Our target is a gas vesicle protein from Pseudomonas, and the binder is a small designed protein.

Target sequence: MVWHGRQTDWLLQRLVQLVNNTELEFGITLTVDAGLISGQLISGKHYFKTMAEAFGGGSADETQEIRDAFKSLWLDEDEGGSPPVQFIHLKNARFFIGGQLEPHGVLWRGTIASVTGFNLGELVA
Starting binder: GLEREFEAEARFSDDNKEYVLILLVDEDDESIYFAVYDKDDDDDDDYKWYEFYDDDDDVSLEEYVVN

Here is the predicted structure of the unmutated complex.
Amino acid sequence: MVWHGRQTDWLLQRLVQLVNNTELEFGITLTVDAGLISGQLISGKHYFKTMAEAFGGGSADETQEIRDAFKSLWLDEDEGGSPPVQFIHLKNARFFIGGQLEPHGVLWRGTIASVTGFNLGELVA
Amino acid sequence: GLEREFEAEARFSDDNKEYVLILLVDEDDESIYFAVYDKDDDDDDDYKWYEFYDDDDDVSLEEYVVN
């Protein structure tokens, strides 16, 4: 019997689950349609916290509510048999396209299914 | 069986200290075990291995001692 699954790498899914459930972060390089993207693999919680801080610099009740909502989600994950993770988040993400690495990093979110390969470690230009 | 798959530089999000992440992967049951150690610490024979469990989505580091 031949398994015919998508290009979703079970190991990559586990690494994403690892960072989602810990404070661990580490360098990773992903192969996607646009080329390579290099950055630090982070949790979804960390991604949304950082995005919320960039939005308001911590200046609004809305920003605090967003932070509180993501803290609550992180703490309230006691459901057994959760669905497979679908998204992957990087900080300090830089594309490498045409032999050039972008000069500064950004937050990046994508689907695990769009990744066709990966290696640990960030690119160094 | 368990195979050593990767080593990578790592950090914790609330810590400026750099670590080395070592992963062991069991392809038979799709589990991972990892250890981190401080690159600057000579006392690295005290590796603490952790098994990542996904029992209830938020638990899931148990210290796993390897000889």

Nothing here has been measured in a lab: the structures are computed models, and each mutation's effect is called from how favorably a structure prediction model rates the interface.

## Round 1

The parent, meaning the best design so far, is the starting binder. We make three mutations: R11I, L23K and S31T. R11, on strand 1, pairs backbone to backbone with the target's E25. L23, on strand 2, packs against the target's L15, and S31, on strand 3, just grazes the target's W10.

Variant R11I/L23K/S31T is annotated as affinity-lowering, a prediction with a large drop, so the parent stays. The model no longer settles on a placement for the binder, so we can't read new contacts. One suspect is K23, which brings a charge to where leucine met leucine, but the three mutations can't be separated.

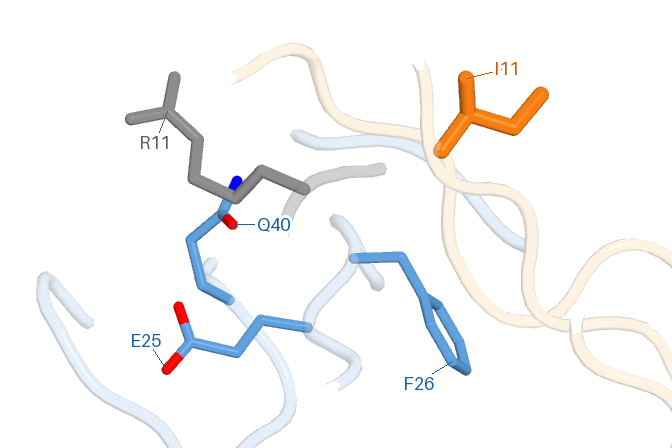
Close-up of R11I laid onto the earlier design's pose, with the old side chain in gray, the new one in orange and the target's E25, F26 and Q40 in blue. The close-ups each come from a single predicted structure, whose polar contacts are dashed; the text follows the consensus of the predictions, so the two can differ.

## Round 2

Same parent, three mutations: R11T, S13Q and L61D. R11 again brings its backbone pairing with E25. S13, in the loop after strand 1, pairs with the target's E23 through its backbone, hydrogen-bonds to it through its side chain, and also touches E25. L61, on strand 5, packs on the target's T22.

Probably, by the model's reckoning, R11T/S13Q/L61D leaves the binder binding the target less tightly, and we keep the parent. Again there is no trustworthy pose. L61D trades a greasy side chain for a charged one, which may contribute, though any of the three could be responsible.

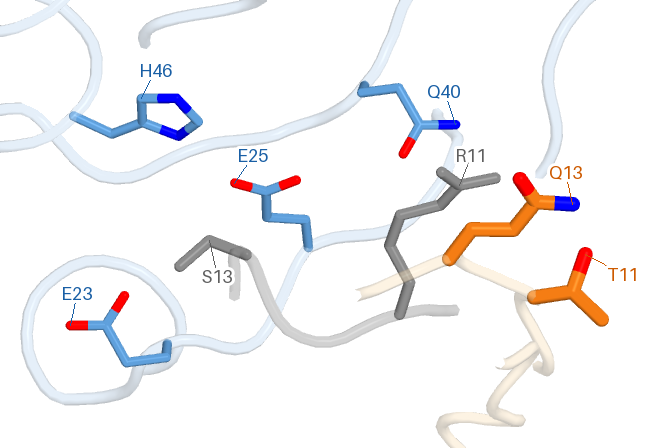
Close-up of S13Q and R11T laid onto the earlier design's pose, with the target's E23, E25, Q40 and H46.

## Round 3

Now F12S and L23N, still on the starting binder. F12, on strand 1, packs on the target's E23 and L24; L23 sits on L15.

The model suggests that F12S/L23N leaves affinity for the target lower than before, so the parent holds. S12 only skims E23 and L24, and N23 is left near the target's L11. The whole pose shifts: F6, D14 and L21 pick up contacts with L15, E23 and L18, while V25 lets go of W10 and L11, and E27 of W10. Two greasy side chains have become small polar ones, which likely cover the target's greasy surface less well.

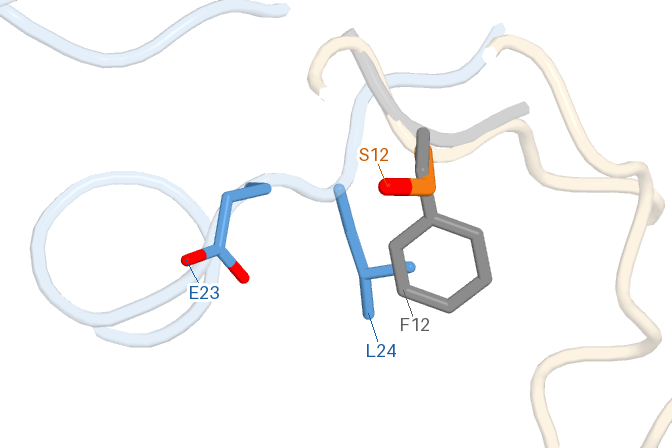
Close-up of F12S, with the target's E23 and L24.

## Round 4

A single mutation this time, F34H. F34 is on strand 3, packed against the target's L18 and L24.

F34H is expected to weaken binding, and by a lot; the parent is unchanged. The model loses its grip on where the binder sits. Because the mutation is alone, the loss belongs to it. Histidine is smaller and more polar than phenylalanine, so it is probably a poorer partner for two leucines.

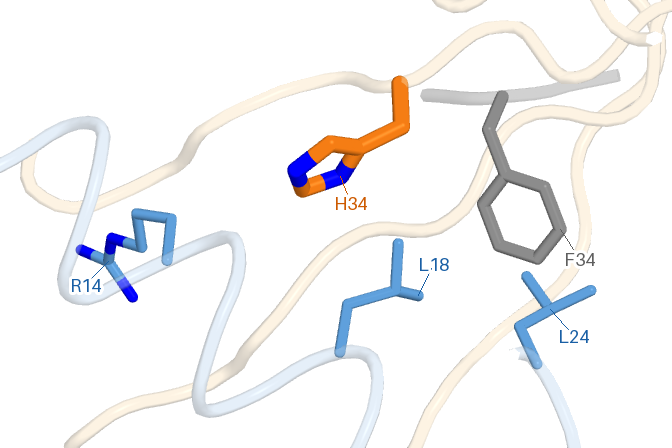
Close-up of F34H, with the target's R14, L18 and L24.

## Round 5

Another single mutation, E9F. E9, on strand 1, comes only marginally close to the target's F26 and G27.

What we get is the target bound by the E9F variant, which is predicted to associate less readily than the running best. The parent stays. No dependable pose comes back, and since E9 did so little at the interface, the contacts don't tell us why.

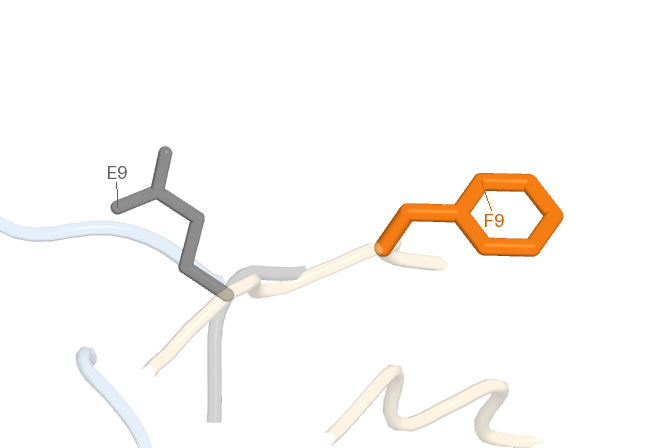
Close-up of E9F laid onto the earlier design's pose, with no target residue close enough to be drawn.

## Round 6

Two mutations, S13K and L23Y. S13 holds E23 by backbone and side chain and touches E25; L23 packs on L15.

Variant S13K/L23Y is annotated as affinity-lowering, again a prediction and again a large effect. We go back to the parent. The placement is too uncertain to list contacts. A lysine beside two glutamates should be attractive on charge alone, so size is the likelier problem: both new side chains are bulkier than the old.

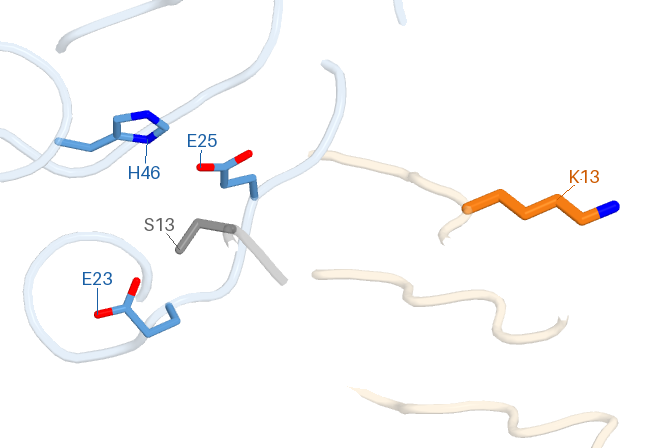
Close-up of S13K laid onto the earlier design's pose, with the target's E23, E25 and H46.

## Round 7

One mutation, D56G. D56 lies in the acidic loop after strand 4 and has no steady contact with the target.

Probably, D56G leaves the binder binding the target more tightly, the model predicts, and it becomes the new parent. G56 touches nothing either. Elsewhere, S13's side chain gains a hydrogen bond to E25, while A8 loses L120 and F34 loses L24. That doesn't account for the gain. Removing one negative charge from a crowded run of aspartates may help the binder itself, but that is a guess.

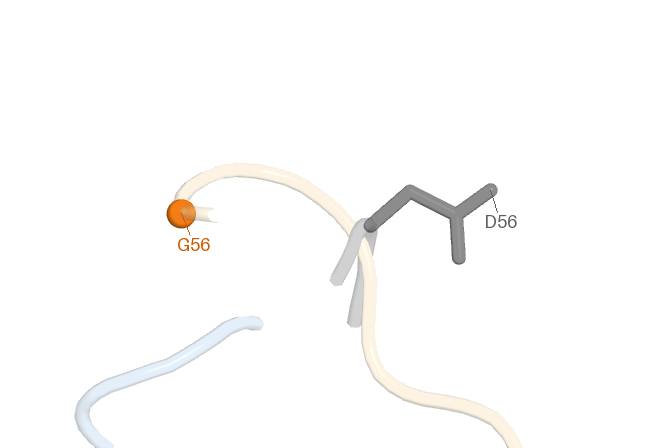
Close-up of D56G, with the old binder laid onto the new pose and no target residue close enough to be drawn.

## Round 8

With G56 in place, we add A8I and F12Y. Both are on strand 1: A8 just brushes the target's L120, and F12 packs on L24.

The model suggests that A8I/F12Y leaves affinity for the target higher than before, so both mutations are carried forward. I8 now packs on F26 and L120, and Y12 keeps L24. F34 gains T22, while S13 gives up a hydrogen bond to H46. The larger, greasy isoleucine probably covers F26 and L120 better than alanine did, though the two mutations share the credit.

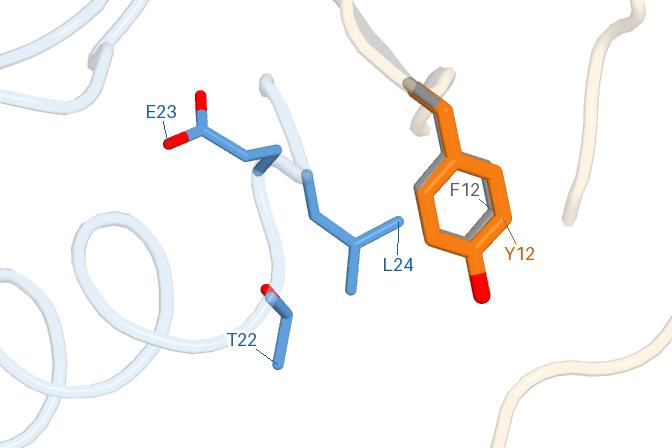
Close-up of F12Y, with the target's T22, E23 and L24.

## Round 9

On this parent we try R11K and L61I. R11 has its backbone pairing with E25, and L61 packs on T22.

R11K/L61I is expected to leave binding as is, and the parent stays. K11 keeps the pairing. I61 moves over to the target's N21, V59 gains Q17, and F52 loses N21. These are like-for-like swaps, positive for positive and greasy for greasy, which fits the flat result.

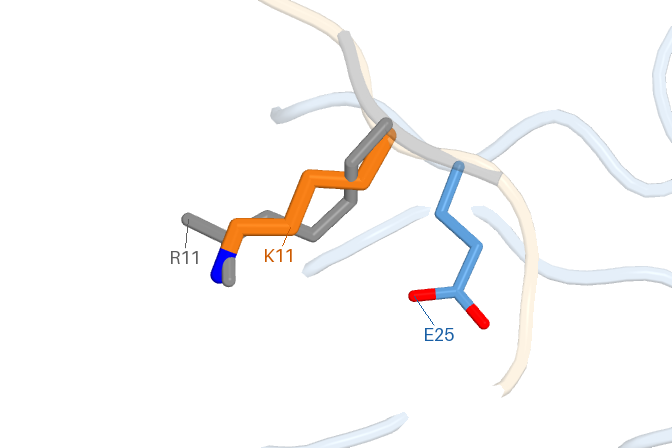
Close-up of R11K, with the target's E25.

## Round 10

Next, L21R and E30Y. L21, on strand 2, packs on F26. E30, on strand 3, packs on W10, and its backbone hydrogen-bonds to the target's R14.

This gives the target bound by the L21R/E30Y variant, which is predicted to associate far less readily than the running best. The parent stands. R21 finds no steady partner, and Y30 only grazes M1 and R14. The pose shifts, S13 loses its hydrogen bonds to E23 and E25, and new packing by V20, I22 and the binder's L24 doesn't make up for it. A charged arginine is likely a poor stand-in for leucine against F26, though E30Y may share the blame.

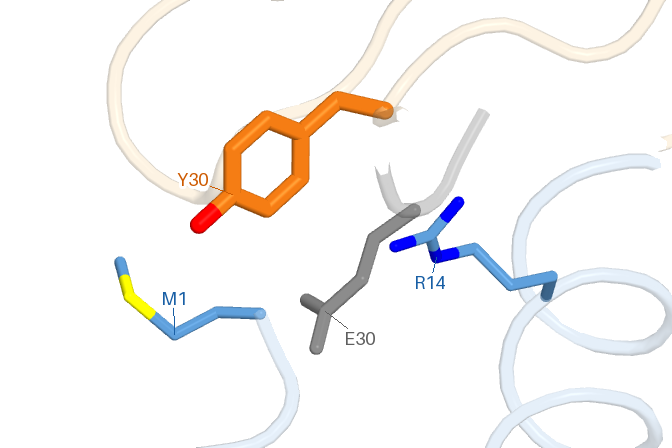
Close-up of E30Y, with the old binder laid onto the new pose and the target's M1 and R14.

## Round 11

Three mutations: L21V, L23A and I32S. L21 packs on F26, L23 on L15, and I32, on strand 3, on R14.

Variant L21V/L23A/I32S is annotated as affinity-lowering, with a large predicted loss, and the parent remains. No reliable pose emerges. All three side chains get smaller, so less greasy surface is probably left to cover the target.

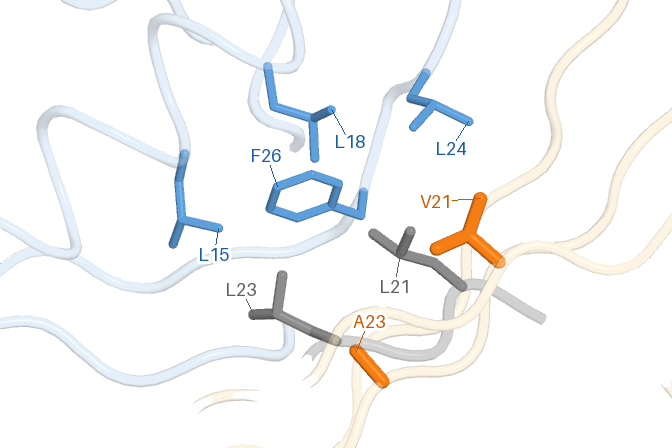
Close-up of L21V and L23A, with the target's L15, L18, L24 and F26.

## Round 12

Three more: F6L, D14Y and L21P. F6 packs on L120, D14 forms a salt bridge with the target's K49, and L21 covers F26.

Probably, F6L/D14Y/L21P leaves the binder binding the target much less tightly, as modelled, and it is dropped. The pose is again unreliable. Tyrosine carries no negative charge to hold K49, which is one plausible cost among three.

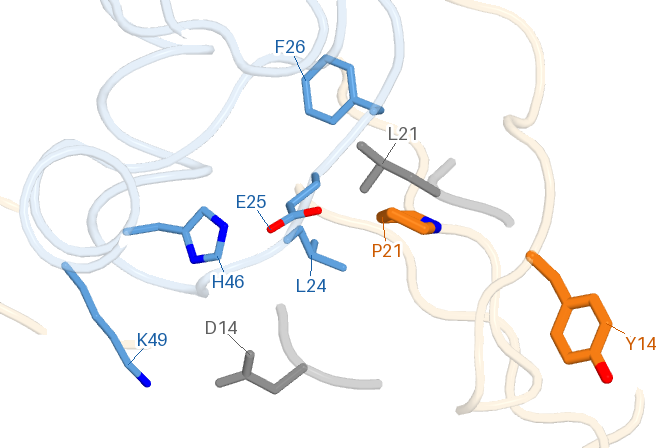
Close-up of L21P and D14Y laid onto the earlier design's pose, with the target's L24, E25, F26, H46 and K49.

## Round 13

We move to strand 4 with F52V, Y53K and D54P. F52 packs on the target's Q17, L18 and N21; Y53 and D54 have no steady contact.

The model suggests that F52V/Y53K/D54P leaves affinity for the target higher than before, and all three join the parent. V52 packs on R14, Q17 and L18, the backbone of K53 hydrogen-bonds to Q17, and P54 rests on R14. S13 regains H46, and E27 regains W10. Valine is smaller but still greasy, which may be enough for L18; which mutation matters most is unknown.

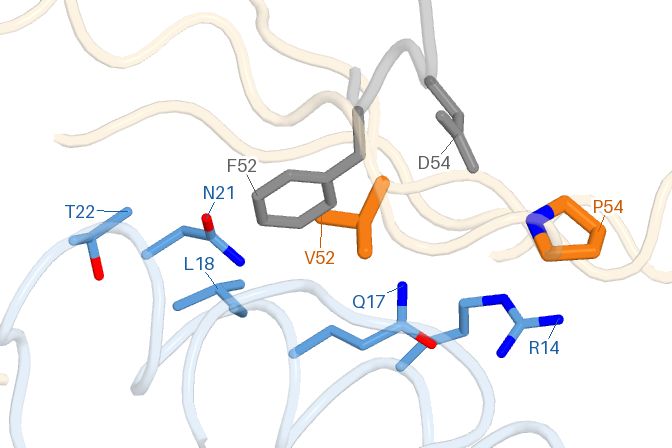
Close-up of F52V and D54P, with the target's R14, Q17, L18, N21 and T22.

## Round 14

Back to strand 1 and its loop, with R11Q and S13G. R11 pairs with E25 through its backbone. S13 does the same with E23, and its side chain hydrogen-bonds to H46.

R11Q/S13G is expected to weaken binding, so the parent stays. Both backbone pairings survive, but the bond to H46 goes, and V52 loses R14, Q17 and L18. Glycine has no side chain to reach H46, a likely part of the loss, though R11Q came along too.

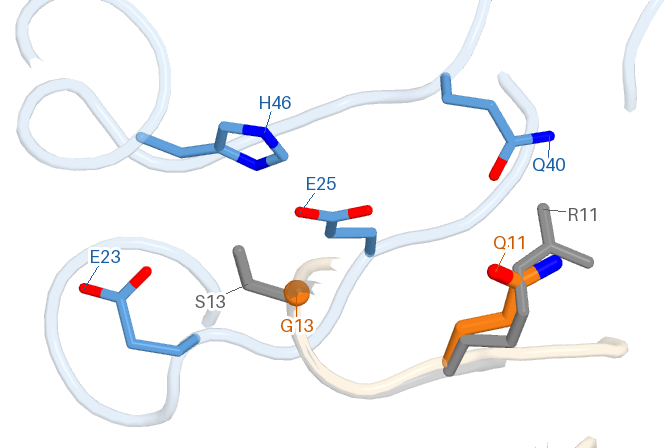
Close-up of S13G and R11Q, with the target's E23, E25, Q40 and H46.

## Round 15

Now I32L and P54V. Both I32 and P54 pack on R14.

Here is the target bound by the I32L/P54V variant, which is predicted to associate more readily than the running best. It becomes the parent. L32 keeps R14 and adds L15, and V54 stays on R14, while E27 loses W10 and V52 loses Q17. Greasy meeting greasy at L15 is a reasonable explanation, with P54V unseparated.

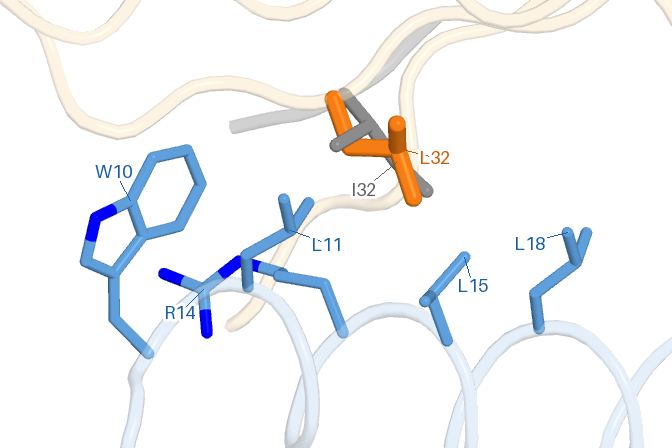
Close-up of I32L, with the target's W10, L11, R14, L15 and L18.

## Round 16

Two mutations, S31K and D46S. S31 merely grazes W10, and D46, in a loop, has no steady contact.

Variant S31K/D46S is annotated as affinity-preserving, by prediction, and the parent is kept. K31 still only grazes W10, and S46 touches nothing. V52 regains Q17 and V54 gains P83, but L32 loses L15. Neither position does much at the interface, which fits.

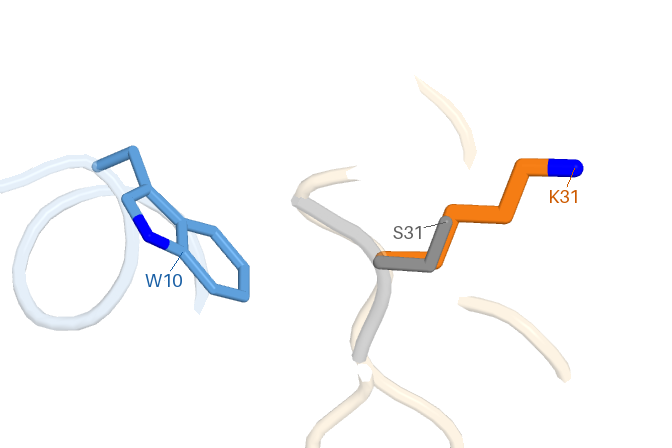
Close-up of S31K, with the target's W10.

## Where we end up

The best design is the parent from round 15. It carries A8I, F12Y, I32L, F52V, Y53K, D54V and D56G, and is predicted to bind far better than the starting binder.

Final binder: GLEREFEIEARYSDDNKEYVLILLVDEDDESLYFAVYDKDDDDDDDYKWYEVKVDGDDVSLEEYVVN

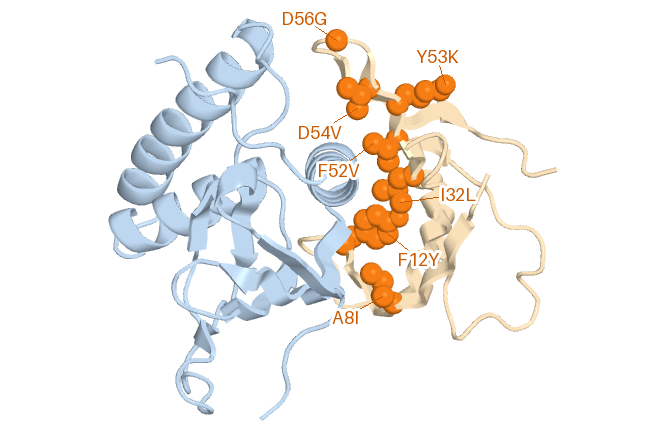
The whole final complex, with the target in pale blue, the binder in pale orange, and the side chains that differ from the start as orange spheres.

## What this target wants

The predictions favor a greasy face across strands 1 to 3. F6 and I8 cover L120, with I8 also on F26; L21 covers F26, L23 and L32 meet L15, V25 meets W10 and L11, and F34 meets L18. F34 has the cleanest evidence, since histidine alone costs a lot. At 21 and 23, every replacement tried lands in a losing variant, but always in company. Position 12 seems to want an aromatic: tyrosine sits in a winning pair, serine in a losing one.

Position 11 works through its backbone, and lysine appears tolerated there. Position 13 looks best as serine, small but able to hydrogen-bond near E23, E25 and H46; glutamine, lysine and glycine all appear in losing variants. On strand 4, valines at 52 and 54 suit R14 and L18.

What to avoid, as the predictions have it, is charged or small polar side chains in the greasy face. Two single mutations also warn us that contacts aren't everything: E9F hurts and D56G helps, and the interface shows no clear reason for either.